# Fitting a helical minibinder to a Castellaniella antitoxin domain

The surface covered by the binder was mostly helical, with loops alongside, and mixed nonpolar side chains with acidic and other polar ones. It belonged to the Antitoxin Xre/MbcA/ParS toxin-binding domain-containing protein from Castellaniella. Every structure and binding effect described here was computed rather than measured.

Target sequence: MNEYMALESVDIIDVVRMGVPALAIDDLARGMGVPSARLITWMGWPVAAIERKIRARSALSKAAGGQVFLLIQLISQIQQMVNESGNPDGFDAAAWLGNWLTELNPALGCVSPGEYMDTAAGFSLLSDTLARMQSGAYV

Starting minibinder, 64 residues long: SEMEEIAAEVDRFVDGDPDAREARIRFFRILIRLPGYLARDPEARRLARRALRAFKEVRRRARR

Here is the predicted structure of the unmutated complex.
């Protein structure tokens, strides 16, 4: 079953182009167990400006919406990693990621991984770091 | 169960008549919850496609 690729690539790009709702930030932060203000700060956005968009139920800019998409993809990567190599029962990928982003990480020079979410290159670093953890770099 | 809750939300979204702003919010709430189930629950892909089709229809009407 090639279940991920057709749905994720074309259709999600279209949705990001139409505008990711700012309310998605509150929904994601809640699922990750982190304060919305912290998630907004990690993304490199002005907290007051994003909070205004949330109250107005308006969309994020295209660039900010793209960052939300990258966060969603990171959550999906973690869930897929557990589905393929672990016991997925009871596993909450969003909550796990929220904790992982907060804690200092020796593999990243002892900084919080959340600090890398302000750029696409930072998200690529986080994705690579997680993939190396699965491949046994720490076994 | 969470899959039953997601299915109900998809049904409400598909059967409702949301404006473009509401449709965007509802679709993203569904989208955020589904990735964890796509590999292990065949119904999840069907629900995602139903929701996406409904959202695309709202988008098409709003561009008029």
């Amino acid at each position: 079953m090639n279940e991920y690729m057709a749905l994720e690539s074309v259709d999600i790009i279209d949705v990001v182009r139409m505008g990711v709702p700012a309310l998605a930030i509150d929904d994601l932060a809640r699922g990750m167990g982190v304060p919305s203000a912290r998630l907004i700060t990690w993304m490199g956005w002005p907290v007051a400006a994003i909070e205004r968009k949330i109250r107005a139920r308006s969309a994020l800019s295209k660039a900010a919406g793209g960052q939300v998409f990258l966060l969603i993809q990171l959550i999906s990567q973690i869930q897929q990693m557990v589905n393929e190599s672990g016991n997925p029962d009871g596993f909450d990928a969003a909550a796990w990621l929220g904790n992982w982003l907060t804690e200092l990480n020796p593999a990243l020079g002892c900084v919080s991984p959340g600090e890398y979410m302000d750029t696409a290159a930072g998200f690529s670093l986080l994705s690579d770091t997680l993939a190396r953890m699965q491949s046994g770099a720490y076994v | 169960s969470e899959m039953e809750e997601i299915a109900a939300e998809v049904d409400r979204f598909v059967d409702g008549d949301p404006d473009a702003r509401e449709a965007r919010i509802r679709f993203f709430r569904i989208l955020i919850r589904l990735p964890g189930y796509l590999a292990r629950d065949p119904e999840a892909r069907r629900l995602a496609r139903r929701a996406l089709r409904a959202f695309k229809e709202v988008r098409r009407r709003a561009r008029r």

Each variant was built from the running best, initially the starting design, and compared with it. All swaps were in the binder.

## The binder's loop and third helix

Changing R to L at both positions 40 and 45 had essentially no effect on predicted binding. In the loop, L40 rested against target N83, while L45 in the third helix only grazed target M5 and L7. The starting design had no reliable placement on the target, so there were no earlier contacts to compare. It remained the running best.

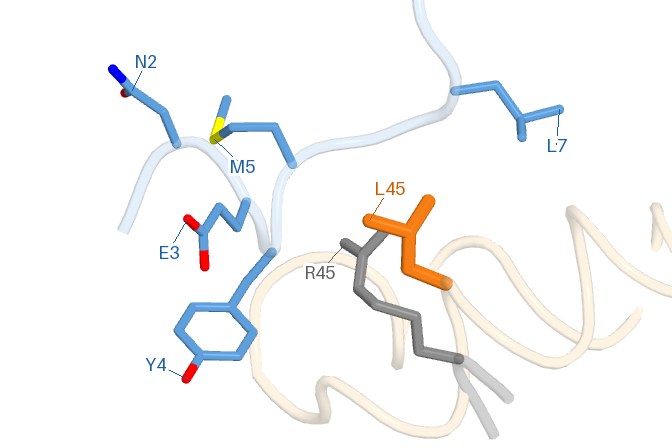
R to L at position 45 near target Y4, M5 and L7, with the old side chain gray, the new one orange and target residues blue. Dashes in these pictures mark polar contacts in a single prediction; the description keeps to bonds found in a majority of the models.

Our calculations indicated that R to K at position 59 was neutral toward complex formation. This third-helix swap preserved a positive charge on a long, flexible side chain. The binder's placement stayed uncertain, and R59 was retained.

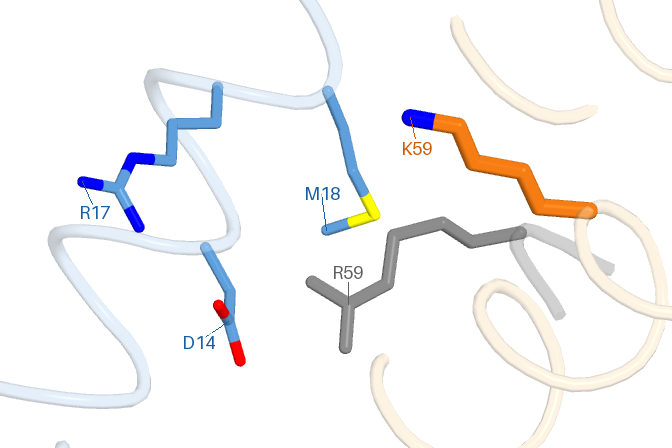
R to K at position 59, with target D14, R17 and M18.

With R to I at position 24 and F to N at position 28 swapped in, the design ended up a weaker predicted binder. The second helix gave up a charge and an aromatic ring, but neither design had a dependable bound structure from which to explain the decline.

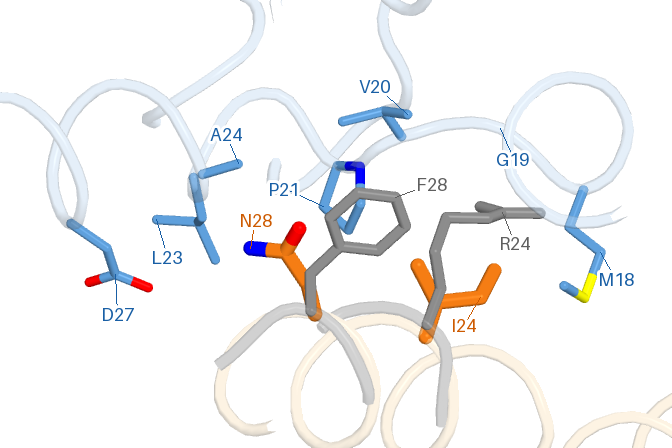
R to I at position 24 and F to N at position 28, with target M18, V20 and P21.

## The second helix and the turn beyond it

Changing R to A at position 29 weakened predicted binding. Alanine suits a helix well, so the loss of arginine's reach or charge was the likelier cause, although no trustworthy contacts were available to confirm this.

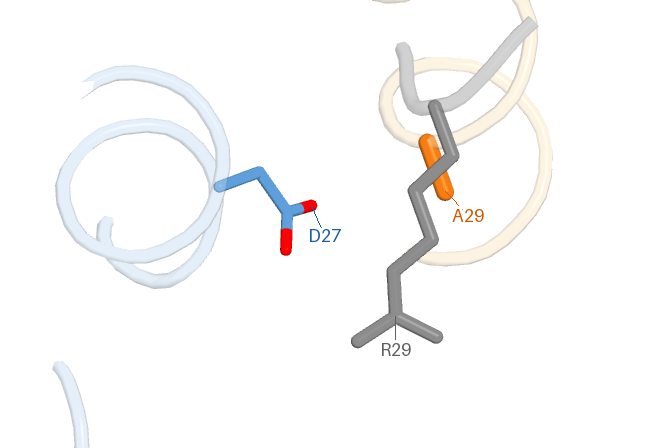
R to A at position 29, with target D27.

Our calculations indicated that G to P at position 36, together with A to G at position 39, strongly favored complex formation. The binder now had a well-defined placement, with P36 at the end of the second helix lying against target Q79. G39, in the loop, made no consistent target contact. Proline restricts the backbone and glycine permits unusual turns, so the pair may have shaped this corner to fit, though their contributions could not be separated. This variant became the running best.

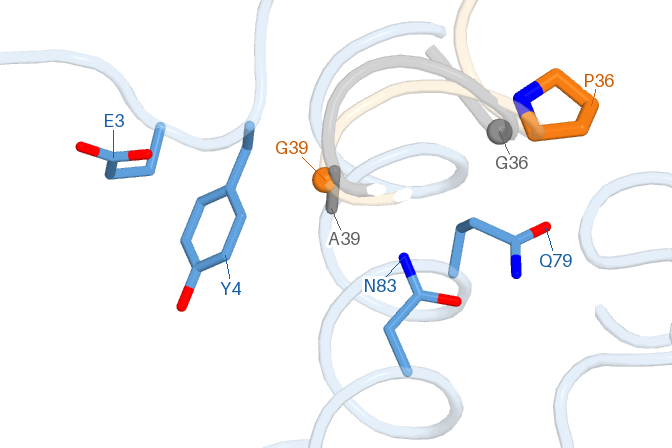
G to P at position 36 and A to G at position 39, with target Y4, Q79 and N83.

## The third helix opposite target D11

With P to A at position 35 and L to F at position 52, the design ended up a weaker predicted binder. P35 had leaned on target S76, and A35 hydrogen-bonded to it through the backbone. L52 had touched target D11, whereas F52 also reached D14, V15 and M18. Meanwhile, binder L31 and L38 lost contact with target L7 and A6, respectively, and binder R45 lost its hydrogen bond to the backbone of target M5. The larger ring may have gained its contacts at the expense of the fit elsewhere.

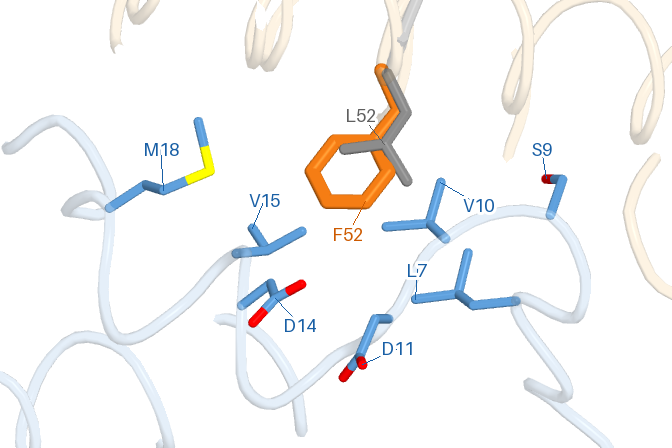
L to F at position 52, with target D11, D14, V15 and M18.

Changing R to Q at position 45 and L to V at position 52 greatly weakened predicted binding. R45 had bonded to the backbone of target M5 and L52 had sat against target D11, but the variant could not be placed reliably. Valine is shorter than leucine and less suited to a helix, which offered one explanation, though either swap could have been responsible.

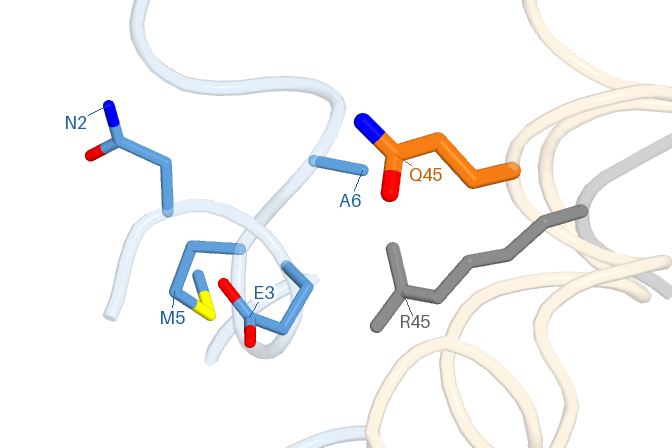
R to Q at position 45, with target E3, M5 and A6.

Our calculations indicated that I to K at position 32 with L to W at position 52 strongly disfavored complex formation. I32 had nestled against target D27 and I72, and L52 against target D11; afterward, no clear binding arrangement remained. A charge beside the target's nonpolar I72, an oversized ring at position 52, or both may have disrupted the fit.

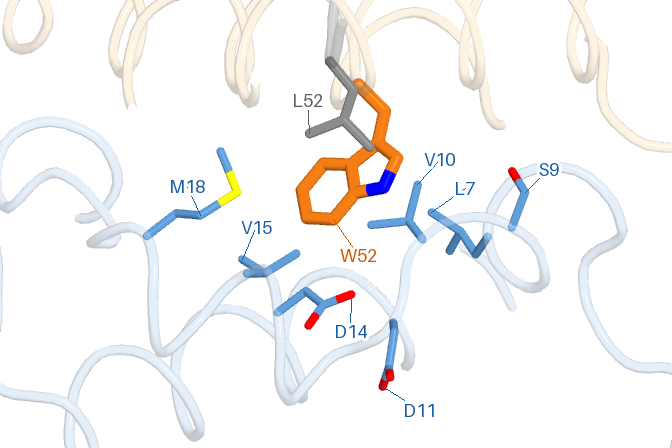
L to W at position 52, with target L7, D11, V15 and M18.

With only L to F at position 52 swapped in, the design ended up a far weaker predicted binder. Replacing the leucine that met target D11 was enough to leave the whole placement in doubt. Together with the valine and tryptophan variants, this suggested a site suited to leucine's particular size and shape. L52 stayed.

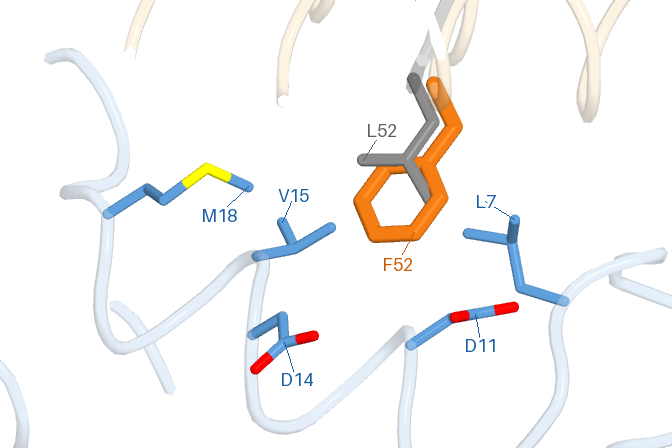
L to F at position 52, with target L7, D11, D14 and V15.

## The loop and the helices it joins

Changing R to F at position 40 sharply weakened predicted binding. R40 had lain along target N83 and formed a salt bridge, a pairing of opposite charges, with target D89. The variant had no settled position on the target. Phenylalanine offers neither charge nor hydrogen-bonding groups, so it probably suited this polar edge poorly.

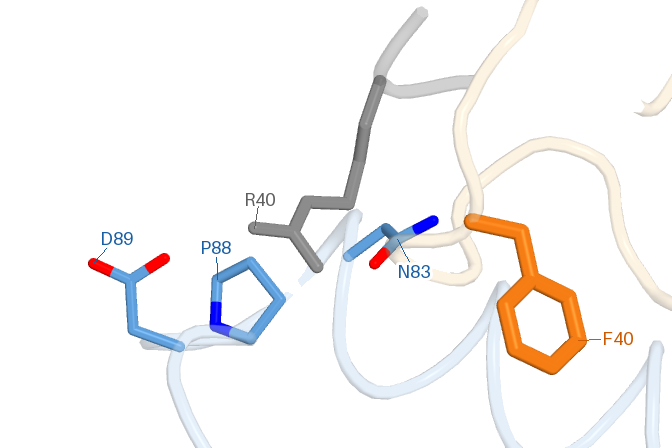
R to F at position 40, overlaid on the earlier design's pose, with target N83, P88 and D89.

Our calculations indicated that A to L at position 48 with F to Y at position 55 was roughly neutral toward complex formation. In the third helix, position 48 moved its contact from target A6 to L7, while either ring at 55 met target M18. Binder L31 traded target L7 for M5. Binder I32 and R45 gained target A24 and A6, respectively, as binder F28 and L38 lost target F69 and A6. Gains and losses apparently balanced, and the swaps were not kept.

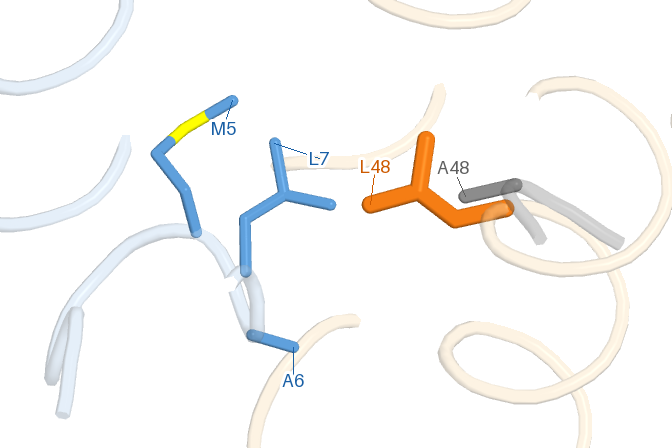
A to L at position 48, with target M5, A6 and L7.

With L to R at position 31 and K to R at position 56, the design ended up a much weaker predicted binder. L31 had been tucked against target L7 and F69. K56 had formed salt bridges with target D11 and D14 and also touched M18. The variant's placement was unresolved. Putting a charge among nonpolar side chains at position 31 seemed the harsher change, but it was not tested alone.

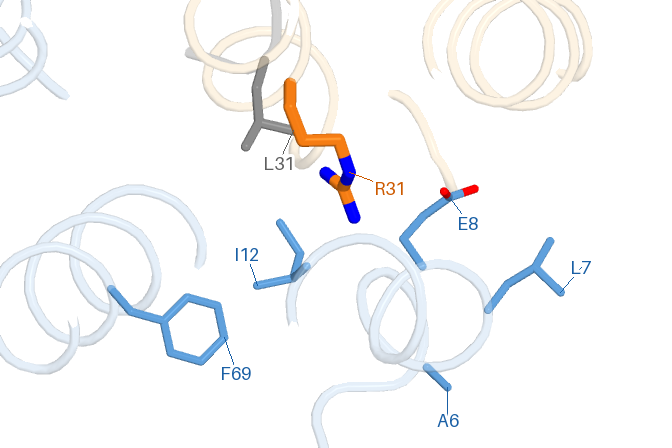
L to R at position 31, with target L7, I12 and F69.

## Along the second helix to the loop

Changing R to D at position 24 and R to M at position 29 greatly weakened predicted binding. R24 had hydrogen-bonded to the backbone of target M18 while lying across G19, P21 and A59, and R29 had formed a salt bridge with target D27. Aspartate cannot donate that hydrogen bond and methionine has no charge, which may explain why no dependable complex emerged.

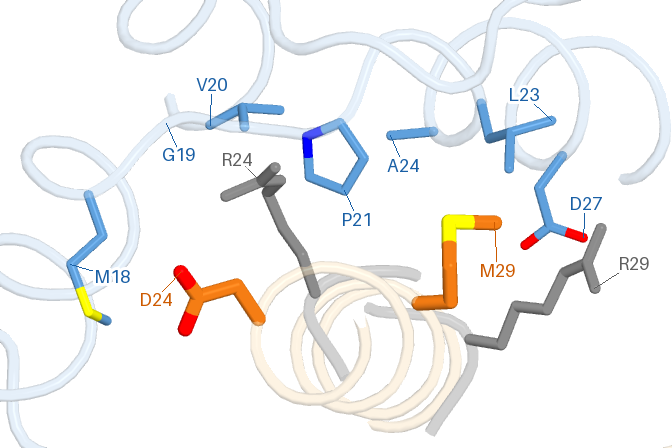
R to D at position 24 and R to M at position 29, with target M18, P21 and D27.

Our calculations indicated that R to E at position 21 favored complex formation. R21 had hydrogen-bonded to the backbone of target A56, but it also pressed against target R57, bringing like charges together. E21 gave up the hydrogen bond and stayed beside R57. Replacing repulsion with attraction probably outweighed the lost bond, and this variant became the running best.

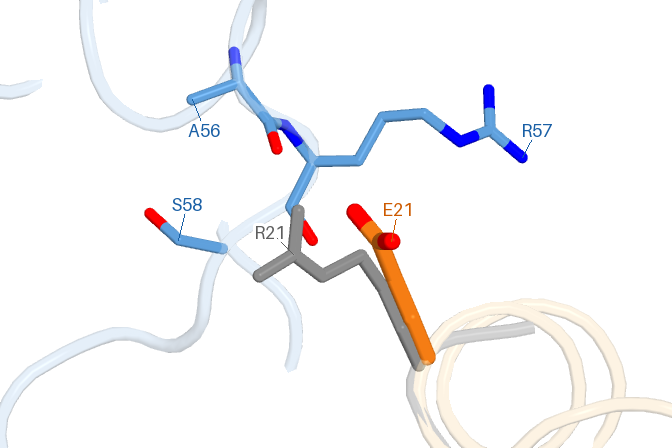
R to E at position 21, with target A56, R57 and S58.

With R to K at position 29 and R to N at position 40, the design ended up a far weaker predicted binder. K29 preserved the salt bridge with target D27, but the shorter N40 only brushed target N83, where R40 had made fuller contact. Binder R24 also lost its hydrogen bond to target M18. Lost reach at position 40 was a plausible cause, though a cost from lysine could not be excluded.

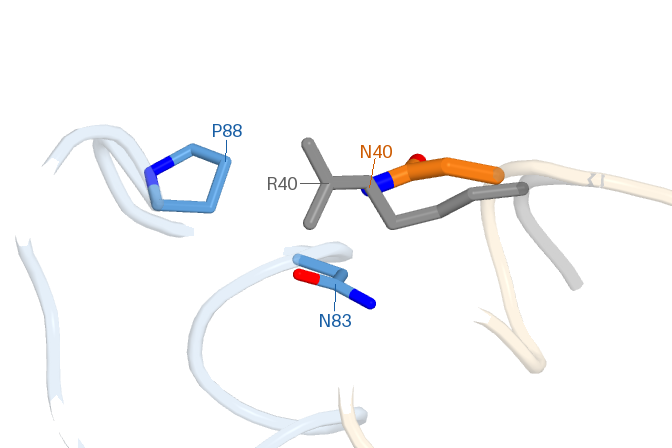
R to N at position 40, with target N83 and P88.

Changing I to V at position 25 and F to Y at position 28 severely weakened predicted binding. I25 had touched target L23 and R57, and F28 had sat among target V15, V20, P21, A24 and F69. Although both swaps were chemically modest, the binder's location became uncertain. Tyrosine may have pushed a hydroxyl into a nonpolar pocket, while valine may have left a gap.

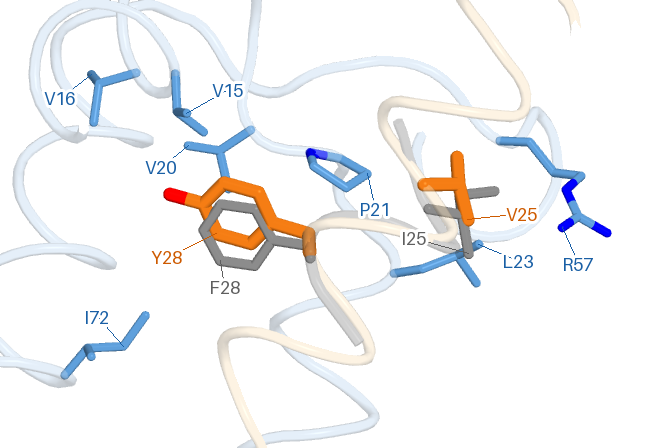
I to V at position 25 and F to Y at position 28, with target V15, V20, P21, L23 and R57.

## Both ends of the helix pair

Our calculations indicated that A to I at position 48 with R to M at position 59 favored complex formation. I48 reached target L7 in place of A6, and M59 lay against target M18 as arginine had. Binder I25 gained target P21, while binder L31 lost target L7, L38 lost target A6, and R45 lost its hydrogen bond to target M5. Better nonpolar matching may have outweighed these losses. Leucine at 48 had also reached target L7 in a neutral variant, so that contact alone did not explain the gain. Both swaps entered the running best.

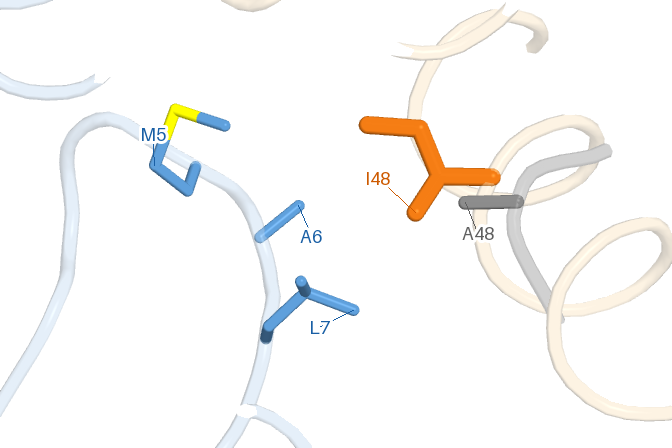
A to I at position 48, with target M5, A6 and L7.

With R to H at position 24 and L to F at position 52, the design ended up a much weaker predicted binder. R24 had bonded to the backbone of target M18 and L52 had met target D11, but the variant lacked a convincing placement. Histidine may have been too short for that bond. However, F52 had already been damaging alone, so histidine's own effect stayed unknown.

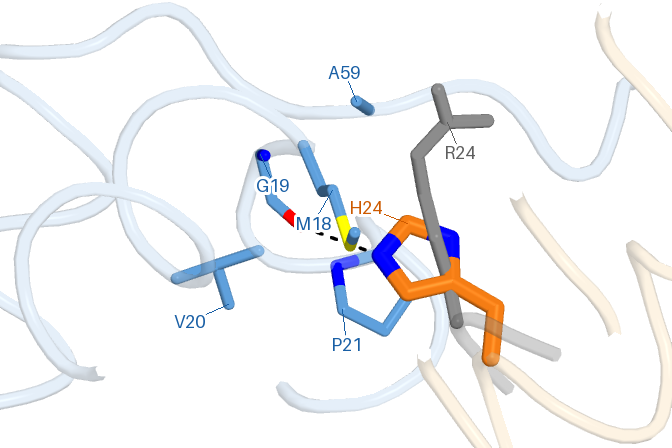
R to H at position 24, with target M18, G19, P21 and A59.

Changing P to A at position 35 and R to Q at position 45 improved predicted binding. A35 replaced proline's packing against target S76 with a backbone hydrogen bond, and Q45 touched target A6 as R45 had. Binder G39 gained a backbone-to-backbone hydrogen bond with target Y4, and R29 added packing against target D27, while R24 and R40 lost target A59 and P88, respectively. The new hydrogen bonds may have driven the gain. Each swap had earlier fared poorly alongside a change at position 52, suggesting that losing L52 had been the problem, although the binder had since changed elsewhere. Both were kept.

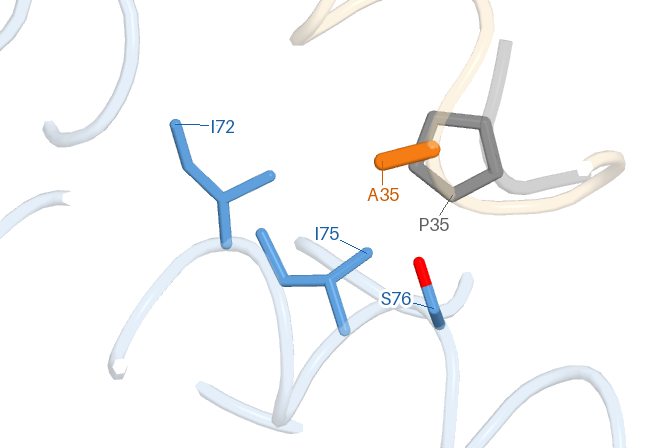
P to A at position 35, with target I72, I75 and S76.

## The whole interface

That last variant was the overall best, predicted to bind far better than the starting design. It carried the new residues E21, A35, P36, G39, Q45, I48 and M59.

Final sequence: SEMEEIAAEVDRFVDGDPDAEEARIRFFRILIRLAPYLGRDPEAQRLIRRALRAFKEVMRRARR

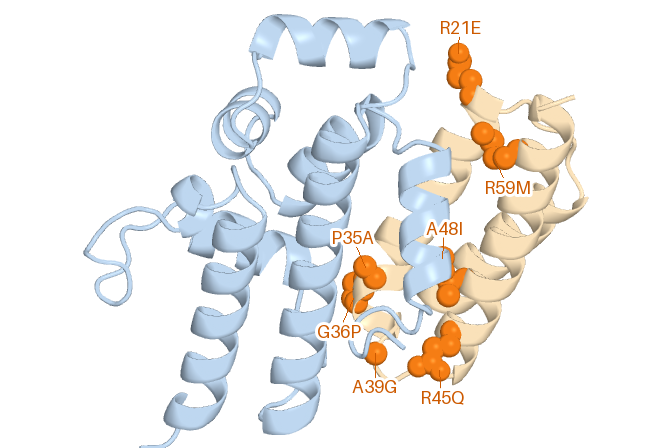
The final complex, with the target pale blue, the binder pale orange and side chains that differ from the start as orange spheres.

The predictions favored a closely fitted nonpolar center. On the binder's second helix, I25, F27, F28, L31 and I32 covered a target patch including V15, V20, P21, F69 and I72. On the third, F55 and M59 met target M18, and leucine was preferred at position 52.

Around that center, they favored complementary charges: binder E21 against target R57, R29 against target D27, and K56 against target D11 and D14. Long arginines suited position 24, which reached the backbone of target M18, and position 40, which finally lay against target Q80. The largest predicted gain came with P36 and G39 together, at a turn where A35 and G39 eventually hydrogen-bonded to the target through their backbones.

The clearest things to avoid, each tested alone, were phenylalanine at 40 or 52, alanine at 29, and arginine rather than glutamate at 21. With less certainty, paired swaps also argued against valine or tryptophan at 52, charges at 31 or 32, polar groups at 28, and shorter side chains at 24, 25 or 40.